User: The target is a bacterial Uma2 family endonuclease.

Target sequence: MATRPEEKRWTYSEFARLPDDGKRYEVIAGELYVSPSPLTRHQLVSQRLNRQLDEFVEQHDLGWVLGAPVDVLFAEGNYMVPDLIFVRRERVGIISDRGIEAAPDLIIEIASPSSARIDRGPKLQQYMRFGVPLYWVVDPDAGHVEVHELLGSQAEPLIEAETLTWTPVPSGPTLTIEVPPLFRGFE

Starting minibinder sequence: LSAFQKSVIGDEEKFKALTKALQEASGGDDDLMRKLLYAFSESDTAEELAAKVKKLVKEFEAAQ

Backbone model:
């Protein structure tokens, strides 16, 4: 039985000085994680999803959808760069020039072979700890979206392969997204 | 959000201790670890969590 090694705990100043070299750098529970540039398929899924979410929140004046690169600065030792986030209009105060200073209302990660274990492990753990209420893991290879309602009444994530619904503000409007078209390839 | 859950997520050391204990109980299995983390998310007391963890580990071992 091994304890978790704590050889280096990355600070914000160290994080902020990481190179702009096309890789994604994240600090999760004090540890540095490095990811390659996303695949073009990943970028296509992100763009399709961003367009639908952004149009919806703009139409209804609900807040802001932001895409990577956007830093979410949860706390010392936790600096993550999700693919997409949403912040409700009344929470504009968490948005600063350097990034998002507290848990967004929605975080979306688009899974890839290099990121899938992190998205479902250390990131899931920290998003739960910091009170992210809604977390989507969009999995193009599996053809579905995992909907995690963190620290809610759910016993496990919902798996949506056909339609995904989203009500960003309680008692507000609902967006319905068809899931298979998100994953349509280059044809 | 229960008082139990709030006390754990609001304290970095308690959350580390919880996730370490769940990781050990999972025997390194990623799917079981995810189920144990959700058991915490749906538990209102430490006793409820302990019972769910015991049940999930037992079911996992029986399925092997």
């Amino acid at each position: 039985m091994a304890t978790r090694p704590e050889e280096k705990r990355w600070t914000y100043s160290e994080f902020a000085r990481l190179p702009d070299d096309g890789k994604r750098y994240e600090v999760i529970a004090g540890e540095l994680y490095v990811s390659p540039s996303p695949l073009t398929r990943h970028q296509l899924v992100s763009q399709r999803l961003n367009r639908q979410l952004d149009e919806f929140v703009e139409q209804h004046d609900l807040g802001w959808v932001l895409g990577a690169p956007v830093d979410v600065l949860f706390a010392e030792g936790n600096y993550m760069v999700p693919d997409l986030i949403f912040v409700r209009r009344e929470r504009v105060g968490i948005i600063s020039d350097r990034g998002i200073e507290a848990a967004p209302d929605l975080i979306i990660e688009i899974a890839s072979p290099s990121s899938a274990r992190i998205d479902r492990g250390p990131k899931l753990q920290q998003y739960m700890r910091f009170g992210v209420p809604l977390y989507w893991v969009v999995d193009p290879d599996a053809g579905h979206v995992e909907v995690h309602e963190l620290l809610g009444s759910q016993a496990e994530p919902l798996i949506e392969a056909e339609t995904l619904t989203w009500t960003p503000v309680p008692s507000g409007p609902t967006l319905t997204i068809e899931v298979p078209p998100l994953f349509r390839g280059f044809e | 959000l229960s008082a139990f859950q709030k006390s754990v997520i609001g304290d970095e050391e308690k959350f580390k201790a919880l996730t370490k204990a769940l990781q050990e109980a999972s025997g390194g299995d990623d799917d079981l670890m995810r189920k144990l983390l959700y058991a915490f998310s749906e538990s209102d007391t430490a006793e409820e969590l302990a019972a769910k963890v015991k049940k999930l580990v037992k079911e996992f071992e029986a399925a092997q």

Advisor: Every structure and outcome here comes from computational prediction, with nothing measured in an assay.

User: What happens with F15W and E24D together in the binder?

Advisor: Predicted affinity rises, and this mutant becomes the parent sequence. In helix 2, binder F15 lies against target Q125 and R129; W15 keeps the R129 contact and adds a hydrogen bond to target Q126, which a phenylalanine ring cannot donate. The binder shifts, its E12 and K16 forming salt bridges with target R129 and E7, respectively. Binder position 24 makes no lasting contact either way, so W15 is the likelier cause, though neither mutation is tested alone.

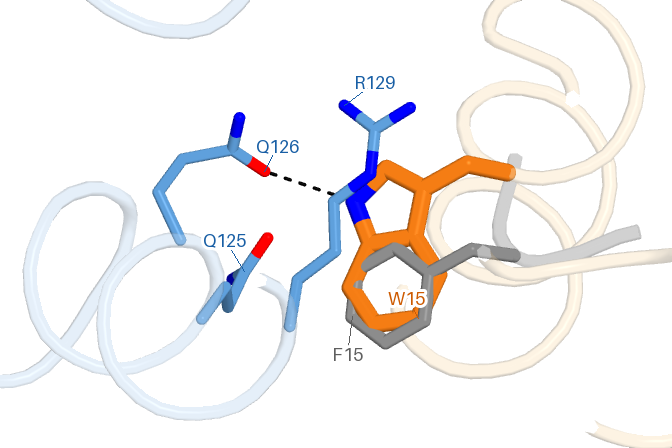
F15W beside target Q125, Q126 and R129, with the old side chain gray, the new one orange and target residues blue. These views use one predicted model apiece and draw its polar contacts as dashes; some don't hold up in repeat predictions, and the text doesn't count them.

User: What does R34I do in helix 3?

Advisor: It is predicted to impair binding severely. Binder R34 forms a salt bridge with target E156, hydrogen-bonds to the backbone of A155 and rests against P157. Isoleucine can make neither polar interaction, which may matter in this parent sequence, but the mutant has no reliable modelled placement to confirm that.

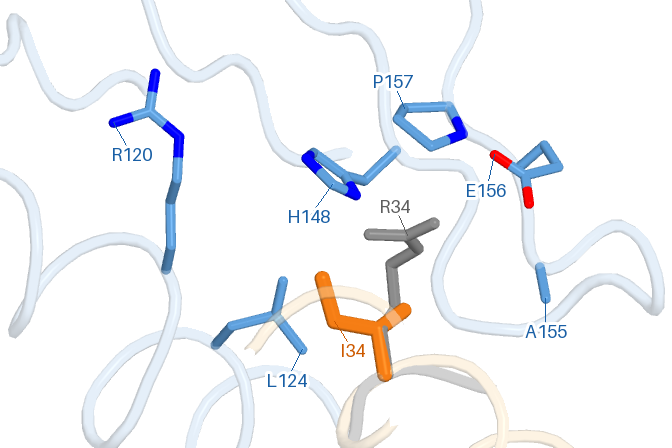
R34I overlaid on the parent pose, near target A155, E156 and P157.

User: And R34Y?

Advisor: This mutant is expected to be a weaker binder. Tyrosine lies against target L124, H148 and P157 but gives up the arginine's bonds to A155 and E156, and binder K16 loses its salt bridge. The new packing apparently does not make up for those losses.

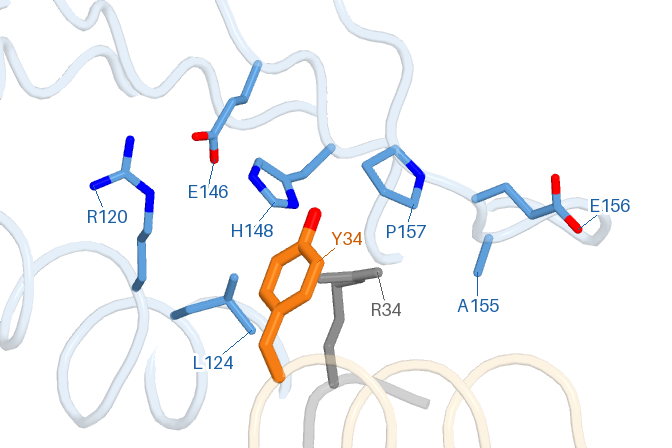
R34Y among target L124, H148, A155, E156 and P157.

User: How does E42W fare?

Advisor: Predicted affinity is about unchanged, so the parent sequence stays. In helix 3, binder E42 only grazes target S153, whereas tryptophan settles against S153 and A155. Binder R34 meanwhile loses its hydrogen bond and salt bridge to that same target loop, so gains and losses may cancel.

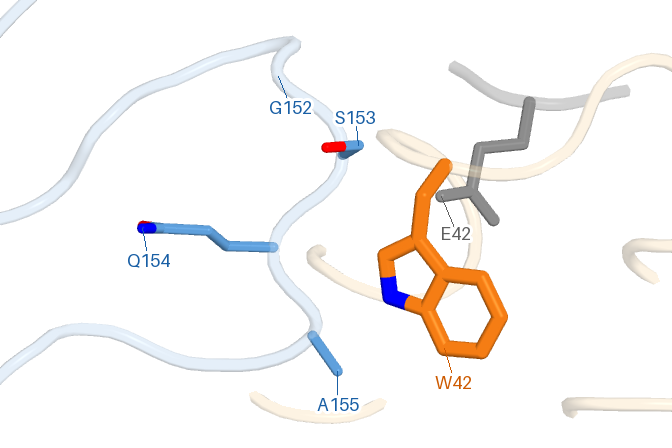
E42W beside target G152, S153, Q154 and A155.

User: What about Y38K?

Advisor: Predicted affinity falls sharply. From helix 3, binder Y38 nestles against target M128, L150 and the loop from G152 to A155, and hydrogen-bonds to the backbone of E149. The mutant cannot be placed with confidence, but a flexible, charged lysine is probably a poor substitute for a ring on this partly nonpolar surface.

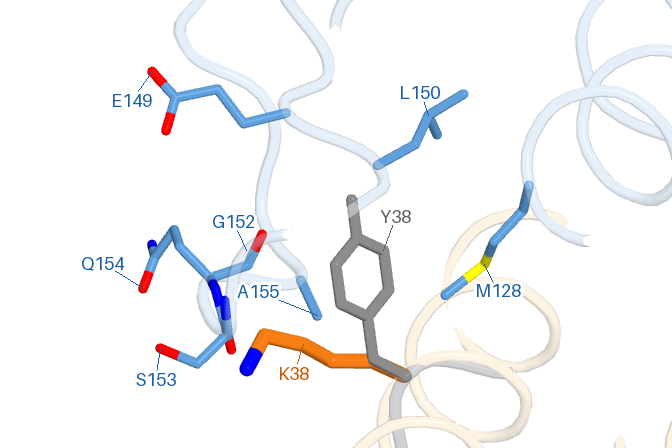
Y38K overlaid on the parent pose, with target M128, E149, L150 and G152 to A155.

User: What is the effect of K16V in helix 2?

Advisor: It is expected to hurt. Binder K16 pairs with target E7, while the short, uncharged valine finds no regular partner. The binder also moves, and its I9 and E12 lose their polar bonds to target R129, suggesting that the lysine helps hold this orientation.

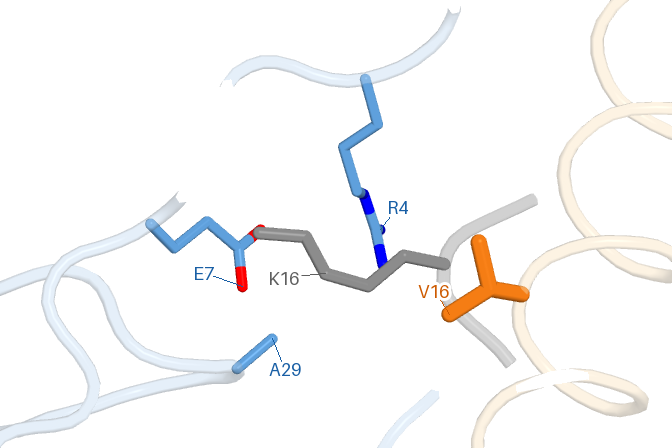
K16V with target R4, E7 and A29.

User: And K16F at the same position?

Advisor: This is expected to be a much weaker binder. Like valine, phenylalanine has no charge to offer target E7. Its bulky ring may also be awkward in these polar surroundings, although the modelled complex is too uncertain to explain the larger drop.

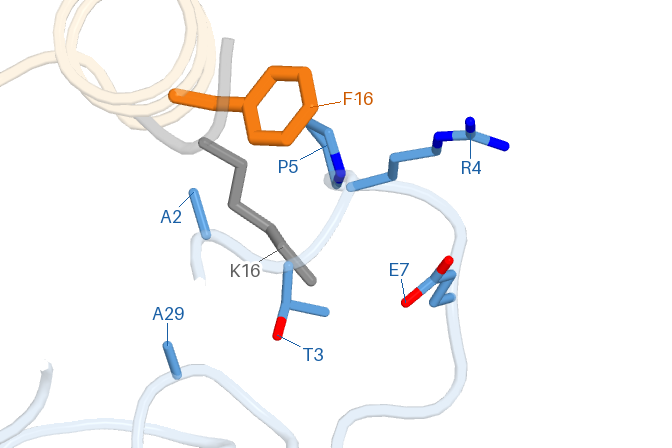
K16F near target R4, P5, E7 and A29.

User: What does Y38W do?

Advisor: It is predicted to impair binding. Tryptophan still meets the target loop from G152 to A155, but loses the tyrosine's contacts with M128 and L150 and its hydrogen bond to the E149 backbone. Being aromatic seems insufficient here: the shape and hydroxyl of tyrosine probably both count.

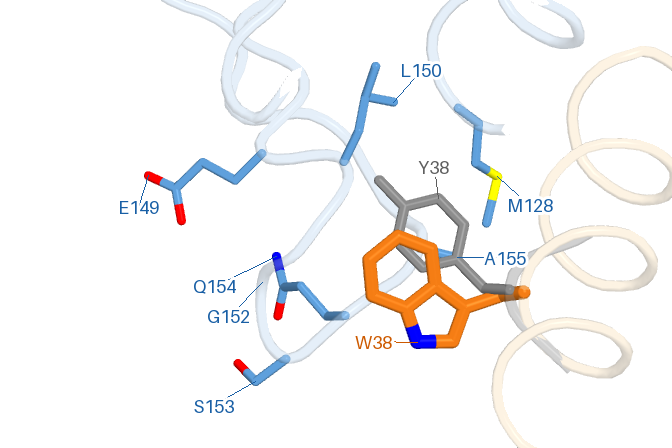
Y38W with target M128, E149, L150 and G152 to A155.

User: How about E42N?

Advisor: It is predicted to improve binding, and is carried into the parent sequence. Where glutamate only brushes target S153, asparagine rests against it and hydrogen-bonds to the backbone of G152. Binder Y38 also gains packing against target E149. A small neutral amide plausibly suits this loop's backbone in a way that the bulk of tryptophan does not.

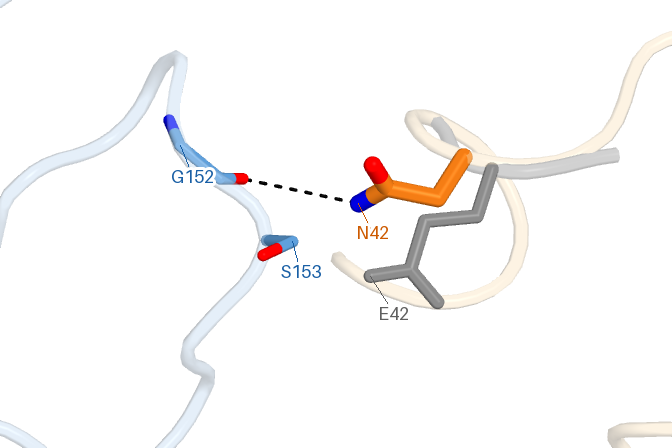
E42N beside target G152 and S153.

User: What comes of E13D in helix 2?

Advisor: Expected binding stays much the same, and the mutation is not kept. Binder E13 has no consistent contact, while D13 forms a salt bridge with target R9, and binder K16 gains a hydrogen bond to the backbone of target A29. These polar contacts may only just repay the cost of displacing water.

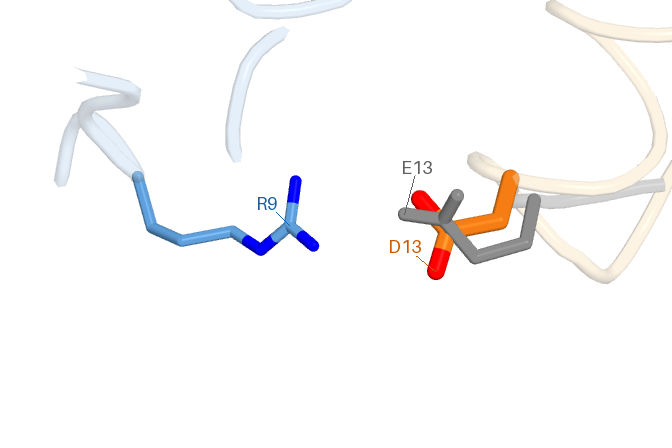
E13D with target R9.

User: And L37P?

Advisor: Predicted affinity falls steeply. Binder L37 sits against Q125 and M128 on a target helix. No dependable arrangement emerges for the mutant, but proline lacks both leucine's reach and a backbone amide hydrogen, so it probably removes that packing and distorts binder helix 3.

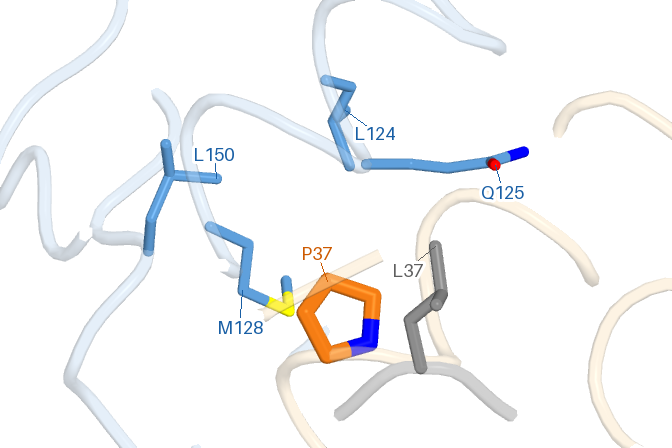
L37P overlaid on the parent pose, near target L124, Q125, M128 and L150.

User: What happens when I9W and N42I come together?

Advisor: The pair is expected to hurt badly. In helix 1, binder I9 lies against target R129 and hydrogen-bonds to it through its own backbone, while binder N42 bonds to target G152. Tryptophan may crowd the first site, and isoleucine has no amide for the second. The mutant's placement is uncertain, and neither mutation can be blamed alone.

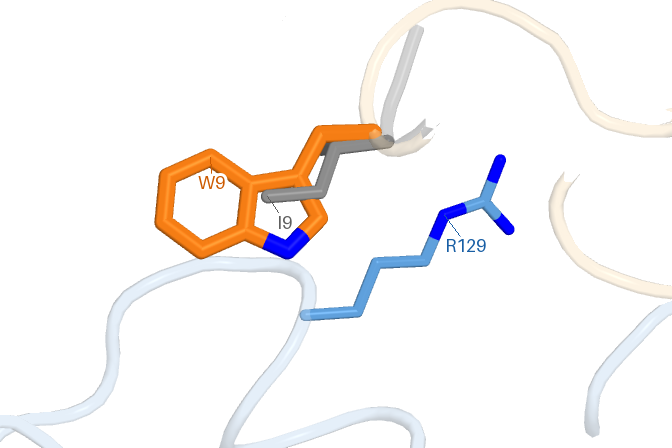
I9W overlaid on the parent pose, beside target R129.

User: What does K35A do in helix 3?

Advisor: Predicted affinity holds roughly level, leaving the parent sequence as it is. Binder K35 touches target A155 and forms a salt bridge with E156, and alanine does neither. The binder shifts, bringing its L1 onto target L151 and its E12 into a salt bridge with target R9, which may compensate.

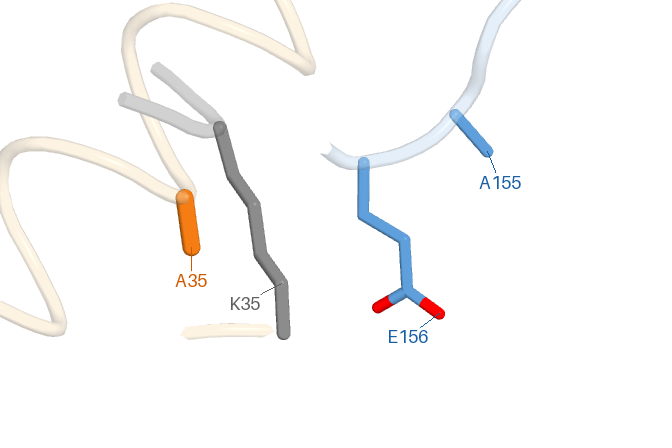
K35A with target A155 and E156.

User: How about I9L with Y38I?

Advisor: This mutant is expected to be a far weaker binder. Isoleucine lacks the ring and hydroxyl that binder Y38 uses around target M128, E149 and L150, while leucine reshapes the side chain facing target R129. The other Y38 mutants make that position the likelier cause, but the effects are not separated and the complex is not modelled reliably.

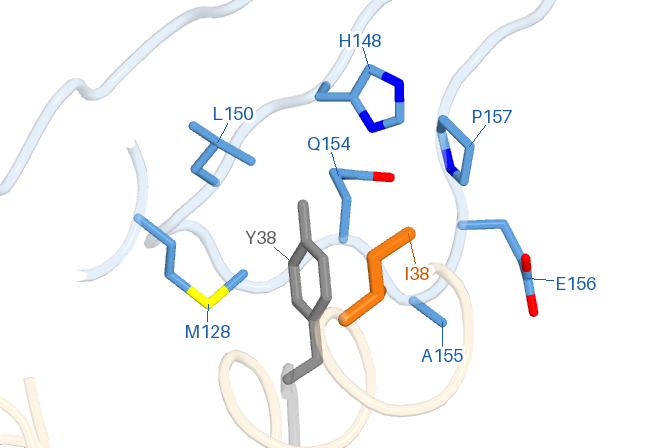
Y38I among target M128, H148, L150, Q154 and A155.

User: And Y38H alone?

Advisor: It is predicted to impair binding greatly. Histidine still touches target M128, L150, Q154 and A155, but hydrogen-bonds to the backbone of G152 in place of E149. Binder N42 loses its own bond to target G152. The shorter ring may thus both miss the tyrosine's partner and compete with a neighbor.

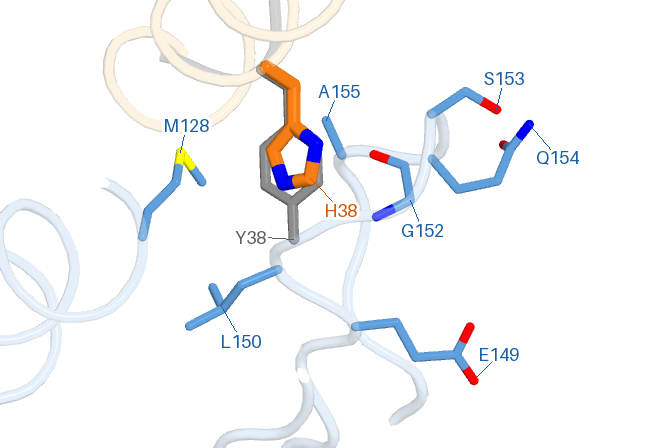
Y38H with target M128, E149, L150 and G152 to A155.

User: What do E12H and D30N do together?

Advisor: Predicted affinity falls a long way. In helix 2, binder E12 touches target R9 and forms a salt bridge with R129, which histidine scarcely reaches. In helix 3, binder D30 and its replacement both make only glancing contact around target R117, and the binder shifts. Removing negative charge near these arginines is a plausible cause, though each mutation's share is unknown.

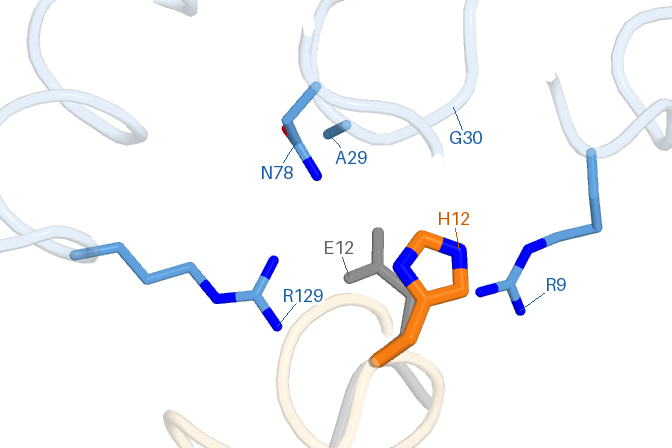
E12H near target R9, A29, N78 and R129.

User: What about E12Y by itself?

Advisor: It is expected to hurt severely. Tyrosine removes the carboxylate that binder E12 holds near target R9 and R129. The mutant has no trustworthy pose, but the result fits the idea that this position needs negative charge.

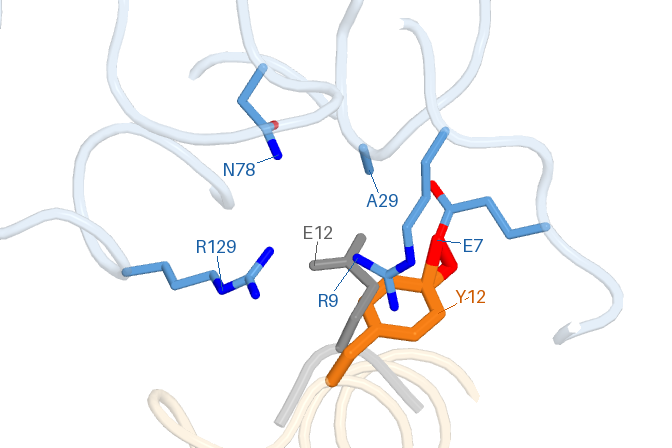
E12Y near target E7, R9, N78 and R129.

User: What does R34I do in the current parent sequence?

Advisor: Predicted affinity rises sharply, and this mutant becomes the parent sequence. Isoleucine gives up the arginine's bonds to target A155 and E156, keeps contact with L124 and P157, and adds R120, a patch whose nonpolar parts should suit it. Binder L1 gains target L151, binder E12 moves its salt bridge from target R129 to R9, and binder K35 lets go of the target loop.

The same mutation is predicted to be very damaging in the earlier parent sequence, which differs only in having E42 in place of N42. Perhaps binder N42 secures the target loop, freeing position 34 to trade polar bonds for hydrophobic packing.

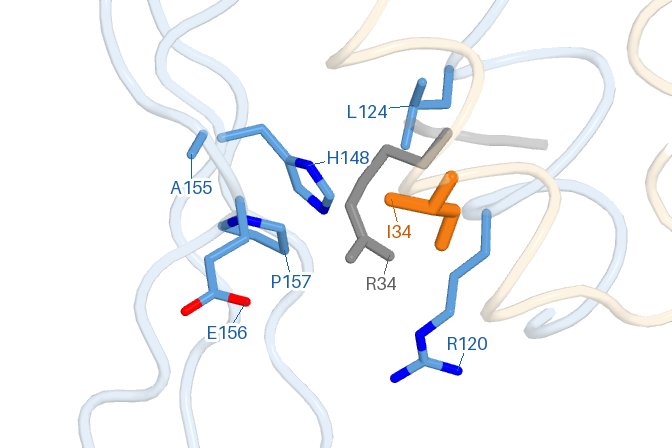
R34I among target R120, L124, A155, E156 and P157.

User: Which design comes out best overall?

Advisor: The mutant carrying F15W, E24D, R34I and E42N, which has a confidently modelled interface and is expected to bind far more strongly than the start.

Its sequence: LSAFQKSVIGDEEKWKALTKALQDASGGDDDLMIKLLYAFSNSDTAEELAAKVKKLVKEFEAAQ

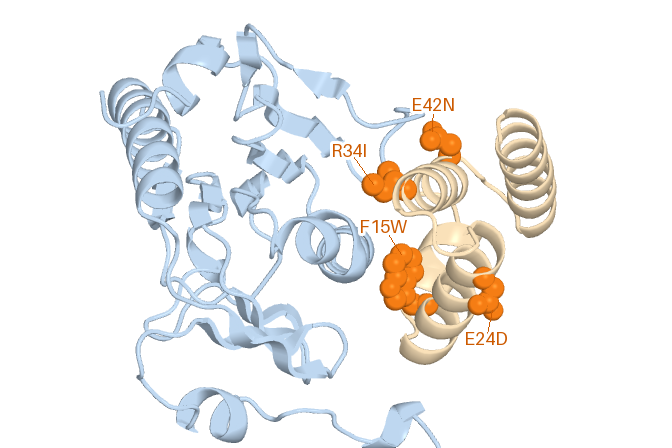
The whole final complex, with the target pale blue, the binder pale orange and side chains that differ from the start as orange spheres.

User: What does this target want from a binder?

Advisor: The predictions favor hydrophobic side chains along the target helix from R120 to R129. Binder I34 covers target R120, L124 and nearby P157, binder L37 meets target Q125 and M128, and binder I9 rests on target R129. Binder W15 adds both a broad ring and a hydrogen bond to target Q126.

Along the target's strand and loop from H148 to P157, they favor hydrogen-bonding groups of the proper reach. Tyrosine is preferred at binder position 38 over every replacement tried, and in the final model it bonds to target H148. The small polar S41 and N42 of the binder bond to the loop's backbone, N42 now at target Q154, while binder L1 and F40 cover target L151.

They also favor complementary charge, with binder E12 near target R9 and R129, and binder D30 facing target R117. Lysine is preferred at binder position 16, although its salt bridge is absent from the final model.

The predictions argue against proline at binder position 37, replacing Y38, and removing the charge of E12 or K16. They favor isoleucine at position 34 alongside N42 but not E42, so a mutation rejected in one parent sequence can be worth revisiting once a nearby contact changes.